Designing a minibinder against a Xanthobacter DUF1871 family protein

The starting design is an 89-residue minibinder that rests its first two helices, and the loop between them, against a DUF1871 family protein from Xanthobacter.

Target: MNEMNELLKGVRQVLLNVWDPIGIRDVPDAQDEYDDYLIPVLQALRNGAEVPELSALLIRIVEEQIGLSADAGQSRQAAEQLYALVRR

Starting design: SEEERVARRAKALIEVIKEKDPEVAARLIVSLLKRMVEDRKKGIKKPEEIEEELEEAFEKAVEKLPPEVAEELRREFEEAMRELRELNQ

Predicted structure:
């Protein structure tokens, strides 16, 4: 399905270019650093998650899996871009 | 090779981490090391030079931290490193 492949590409681009909590978007050898989070984000979007839930998910990933303090504004901006991929 | 790609990726990530504030860098190193332990349980092994680079970067970062924070992070680092070395046996 072409739409699912485009959604996957869109999510990956948002995580890498908008979210990027570690700061690796310009590091050629680390472009797949956030790929472990693609499926959880895709599942949230398919289950109808909106910006607040998406932002909370990104915050949890930063704080619980990556080990950094999350930036709420950055998380919200990324969540808004993710939500826009599914029409809002 | 896959092993060479994994090593290049790890080295590139370590270089990014080294430019962060010391506490951020130390926490990222501990997190990366814990991920290496989980990867090793799945049979994914990284070169020993990566372990040495992580240890060097970690020590440089924690030297700049308050003693209580540094001690907590050292405990976490040593536990993860010990587990990784046991799995590599």
């Amino acid at each position: 399905m072409n739409e699912m492949n485009e959604l996957l590409k869109g999510v990956r681009q948002v995580l890498l270019n908008v979210w990027d909590p570690i700061g690796i978007r310009d590091v050629p050898d680390a472009q797949d650093e956030y790929d472990d989070y693609l499926i959880p984000v895709l599942q949230a979007l398919r289950n109808g998650a909106e910006v607040p839930e998406l932002s909370a998910l990104l915050i949890r990933i930063v704080e619980e899996q990556i080990g950094l303090s999350a930036d709420a504004g950055q998380s919200r901006q990324a969540a808004e871009q993710l939500y826009a991929l599914v029409r809002r | 090779s896959e092993e060479e790609r994994v090593a290049r990726r790890a080295k590139a990530l370590i270089e990014v981490i080294k430019e962060k504030d010391p506490e951020v860098a130390a926490r990222l190193i501990v997190s990366l090391l814990k991920r290496m332990v989980e990867d090793r349980k799945k049979g994914i092994k990284k070169p020993e030079e990566i372990e040495e680079e992580l240890e060097e970067a970690f020590e440089k970062a924690v030297e700049k931290l308050p003693p209580e924070v540094a001690e907590e992070l050292r405990r976490e680092f040593e536990e993860a490193m010990r587990e990784l070395r046991e799995l590599n046996q």

Nothing was measured in a lab: structures and outcomes alike are computed predictions.

On binder helix 1, R5, R8 and R9 form salt bridges with the target's acidic D29, D32 and E33, while L13 and V16 lie against target E33 and I24. The binder's loop residue K20 hydrogen-bonds to the backbone of target I22. On binder helix 2, L28 meets target L68, S31 hydrogen-bonds to the backbone of target Q65 and I66, and R35 pairs with target E33. Each candidate makes replacements in the binder and is compared with the parent sequence, the best design up to that point.

1. What does R35→E do on helix 2? The calculation is indifferent. A salt bridge with target E33 gives way to two neighboring negative charges, so that bridge appears dispensable.

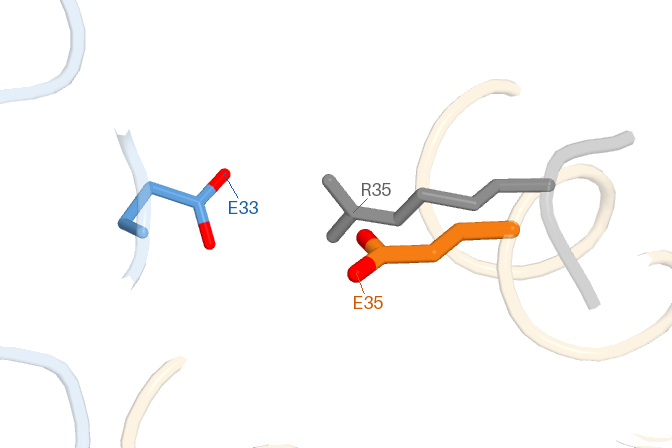
R35→E near target E33, with the old side chain gray, the new one orange and target residues blue. Here and below, any dashes link polar atoms that lie close in one sampled model; the text follows the consensus of the predictions, so the two can differ.

2. How does L13→F + K20→R fare, in helix 1 and the following loop? The pair is disfavored. L13 lay against target E33 and K20 bonded to target I22, but this candidate cannot be placed reliably. The bulkier ring, the reshaped positive group or both could be responsible.

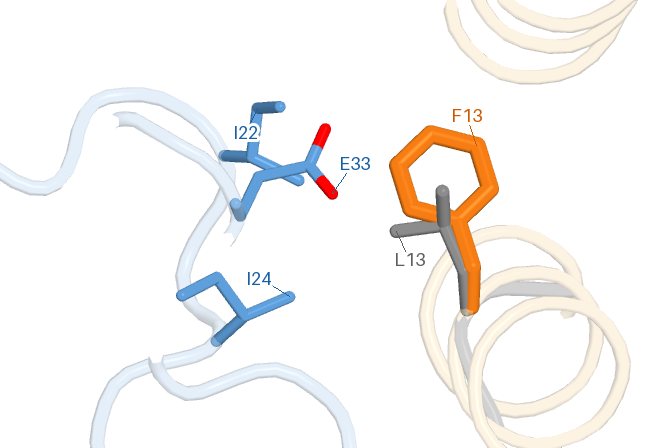
L13→F with target I22, I24 and E33.

3. What about K20→N alone? The calculation strongly disfavors it, and no dependable binding arrangement emerges. Asparagine can donate hydrogen bonds, but it is uncharged and probably too short to reach the target I22 backbone as lysine does.

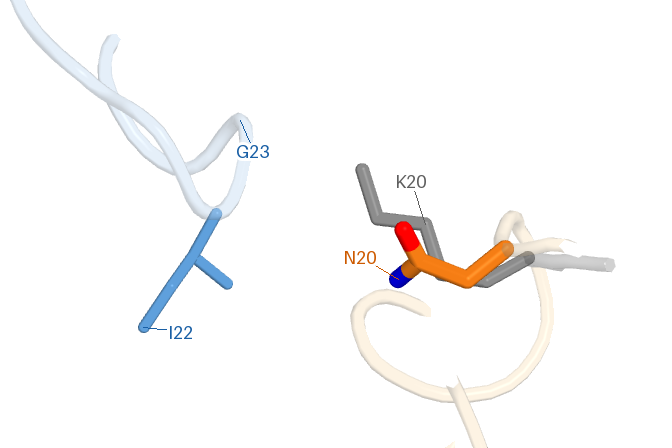
K20→N laid onto the parent's pose, with target I22 and G23.

4. Does R5→K matter on helix 1? It comes out about even. Lysine keeps the charge but holds no lasting contact, whereas arginine paired with target D32. Binder R9 also pairs with D32 in the parent, which may make R5 expendable.

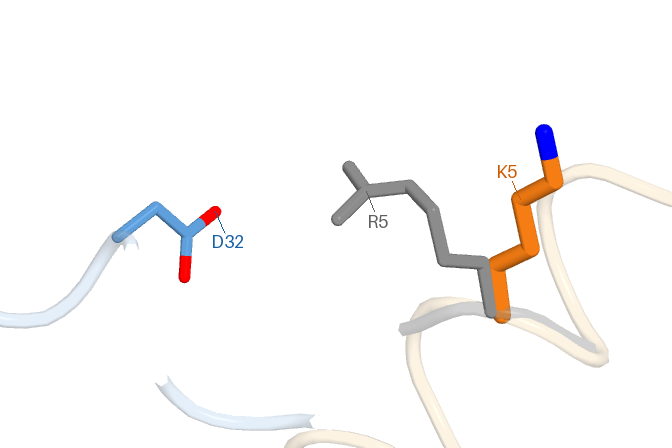
R5→K with target D32.

5. How is K20→I received in the loop? It is heavily disfavored, and the binder's placement becomes uncertain. Isoleucine's hydrocarbon side chain cannot hydrogen-bond to the target I22 backbone, a likely reason for the loss.

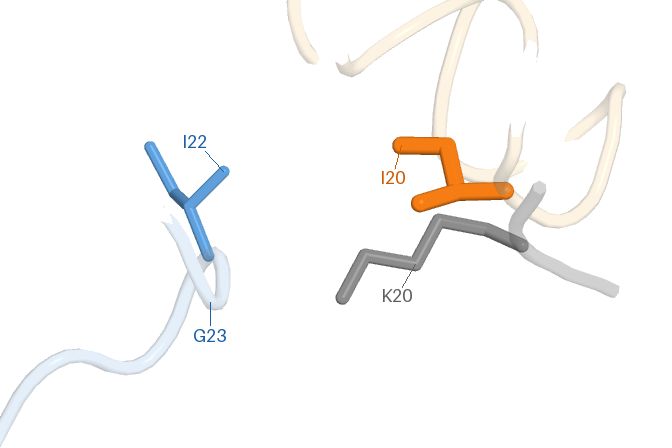
K20→I with target I22 and G23.

6. What follows from L28→K on helix 2? This replacement is strongly disfavored. Leucine made a nonpolar contact with target L68, and with lysine no reliable complex is predicted. Bringing a charge into such greasy surroundings is probably costly.

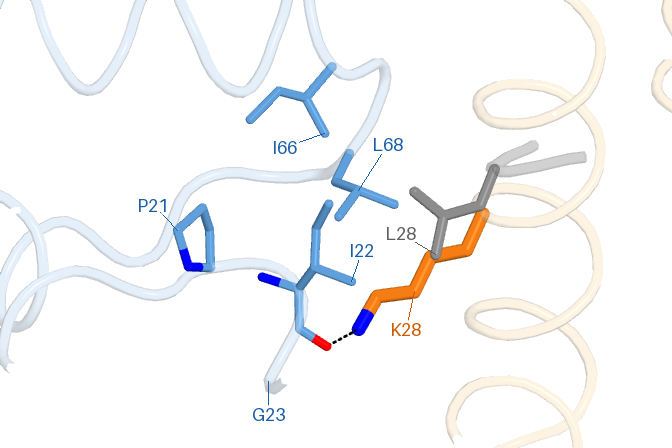
L28→K with target P21, I22, G23, I66 and L68.

7. What happens with R9→M + V24→T, one on each helix? The calculation has no clear preference. Methionine gives up the salt bridges to target D32 and E33 and only grazes target D29 and A30. Threonine brushes target L68, as valine did, and binder R8 loses its bridge to D29. The even result could conceal opposing effects.

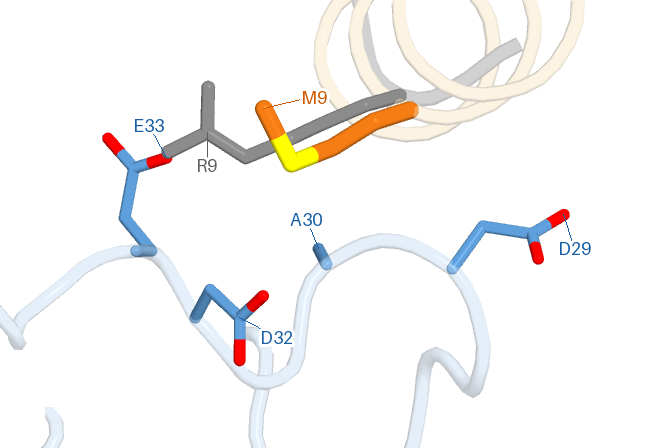
R9→M with target D29, A30, D32 and E33.

8. Where does L28→V leave the design? It is disfavored, with no trustworthy placement on the target. Valine is still nonpolar but shorter, and may fail to reach target L68 as leucine does.

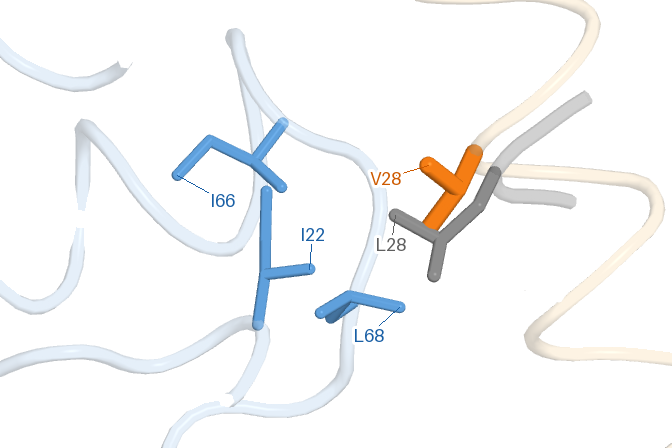
L28→V with target I22, I66 and L68.

9. And V24→T by itself? The calculation favors it, and it joins the parent sequence. Both side chains only skim target L68, and binder R8 loses its bridge to target D29, so the contacts do not explain the gain. Since the same replacement only broke even alongside R9→M, the methionine probably carried a cost.

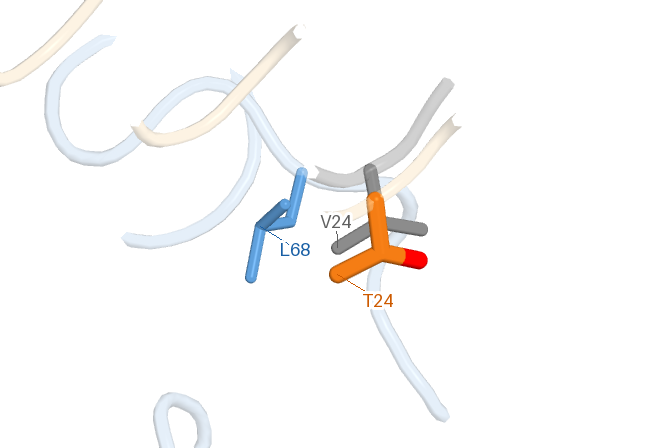
V24→T with target L68.

10. Does A25→G on helix 2 change anything? The result is essentially level, and the parent stays. Neither residue keeps a contact with the target, and losing the methyl group seems tolerated.

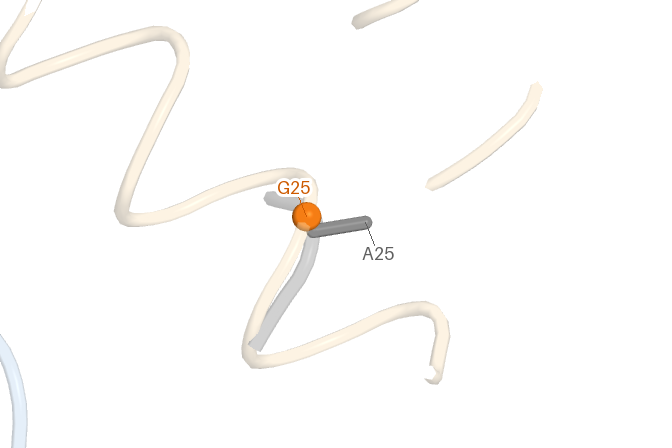
A25→G, with no target residue close enough to be drawn.

11. What comes of L13→S on helix 1? It is disfavored by a wide margin, leaving the binding arrangement unresolved. Leucine lay against target E33, whose side chain has a nonpolar stem. Small, polar serine presumably leaves that surface uncovered.

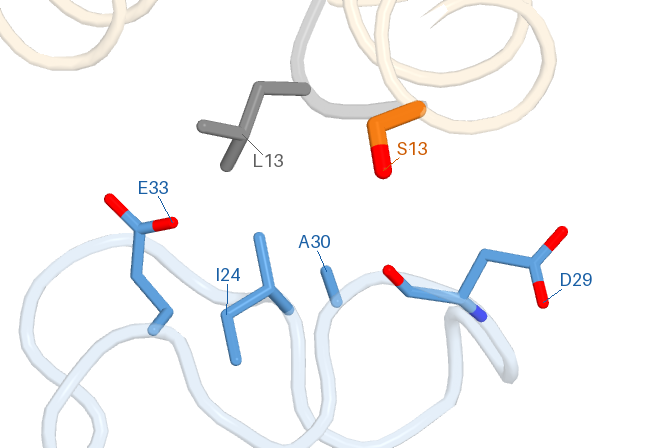
L13→S with target I24, D29, A30 and E33.

12. How does V16→R do, further along helix 1? The calculation strongly disfavors it and finds no convincing fit. Valine nestled against target I24, a hydrophobic spot where a long, charged arginine is probably hard to accommodate.

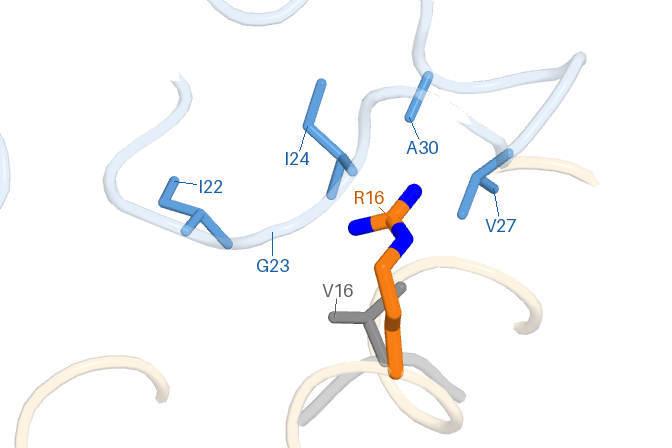
V16→R laid onto the parent's pose, with target I22, G23, I24, V27 and A30.

13. What is the effect of S31→V on helix 2? It is disfavored. Serine's hydrogen bond to the target I66 backbone is lost, and valine only grazes target Q65, I66 and G67. Binder R8 regains its bridge to target D29 and binder T24 settles against target L68, but these apparently do not compensate.

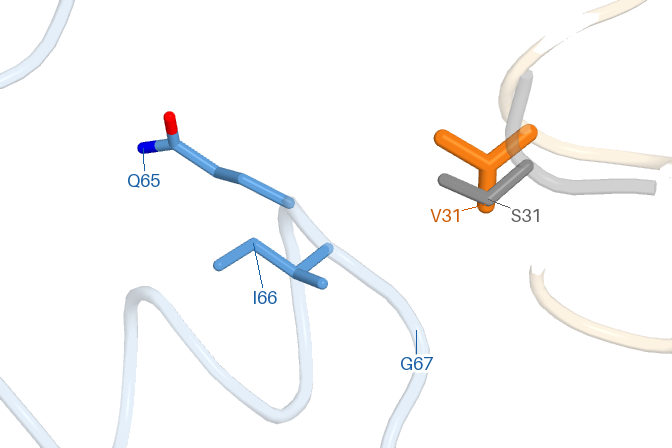
S31→V with target Q65, I66 and G67.

14. What about S31→F at the same position? The calculation strongly favors it, and the parent sequence now carries both V24→T and S31→F. The hydrogen bond is again lost, but the ring presses against target Q65 and I66. Its broad surface likely repays that loss in a way the smaller valine cannot.

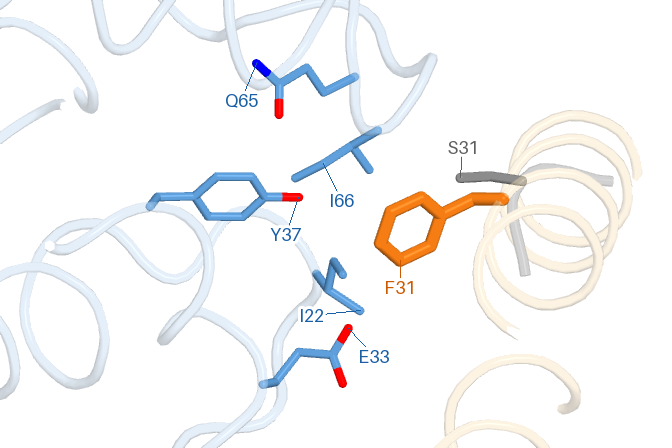
S31→F with target I22, E33, Y37, Q65 and I66.

15. How does K20→L fare in this parent? It is sharply disfavored. The bond to the target I22 backbone disappears and leucine finds no stable contact, although binder R8 recovers its bridge to target D29. As with asparagine and isoleucine, the missing long, charged hydrogen-bond donor is the likely cause.

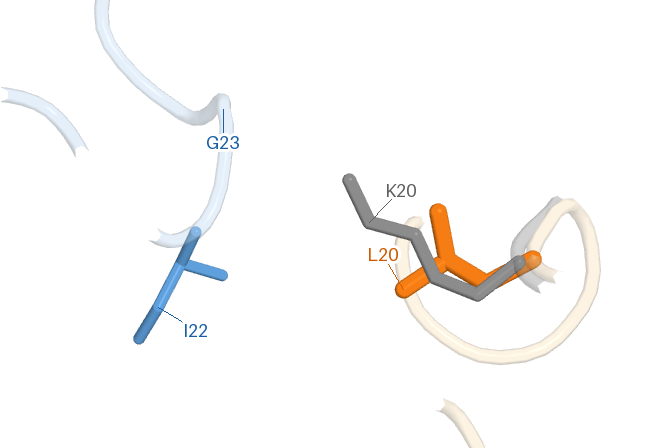
K20→L with target I22 and G23.

16. What results from R35→E + K46→Y, on helix 2 and in a later loop? The pair is favored, and both enter the parent sequence. Binder E35 trades a salt bridge with target E33 for like charges near target E33 and D36, while position 46 has no persistent target contact before or after. Elsewhere, binder R8 bridges to target D29 and binder R9 leans against it, which may help. R35→E alone was neutral in an earlier parent and K46→Y is never tried alone, so neither can be given the credit.

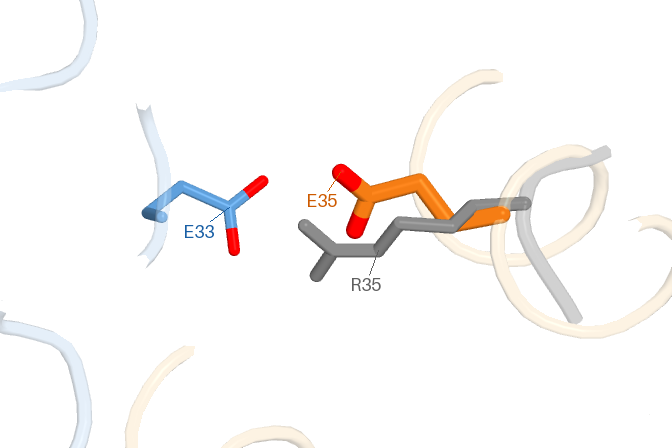
R35→E with target E33.

17. What does A12→D do on helix 1? The calculation disfavors it, so it is not kept. Alanine lightly touched target V27 and D29. Aspartate sits more firmly against V27 but brings a negative charge near D29, and binder R8 stops resting against D29. Repulsion plausibly outweighs the added contact.

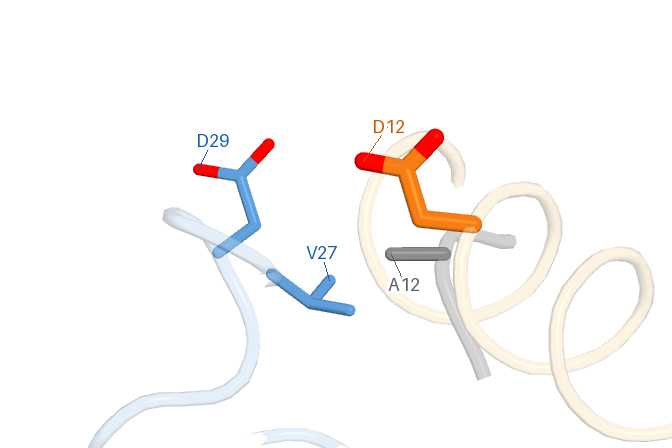
A12→D with target V27 and D29.

The best design overall is candidate 16, carrying V24→T + S31→F + R35→E + K46→Y. It is strongly favored over the start, and its interface is predicted with confidence.

Final design: SEEERVARRAKALIEVIKEKDPETAARLIVFLLKEMVEDRKKGIKYPEEIEEELEEAFEKAVEKLPPEVAEELRREFEEAMRELRELNQ

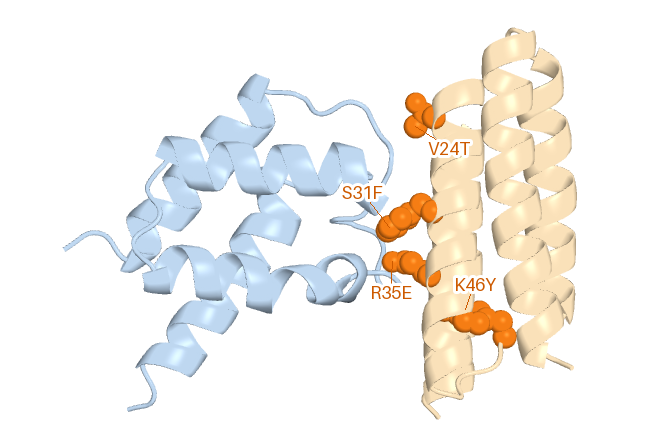
The final complex, with the target pale blue, the binder pale orange and side chains that differ from the start as orange spheres.

The predictions favor a binder that covers the target's nonpolar I22, I24, I66 and L68. That means phenylalanine at binder position 31, against target I22, Q65 and I66; leucine at 28, against target I22 and L68; and valine at 16, against target I24. Binder L13 rests on target E33, and binder R27 adds contact with target L68. Position 20 is best left as lysine, hydrogen-bonded to the target I22 backbone, and threonine is preferred to valine at 24 for reasons that remain unclear.

Arginines on binder helix 1 complement the target's D29, D32 and E33. R9 seems worth keeping, whereas the bridges from binder positions 5, 8 and 35 can be lost without an evident penalty. The predictions argue against arginine at 16, lysine at 28, smaller side chains at 13 or 28, valine at 31, uncharged replacements at 20, and an acid at 12 beside target D29.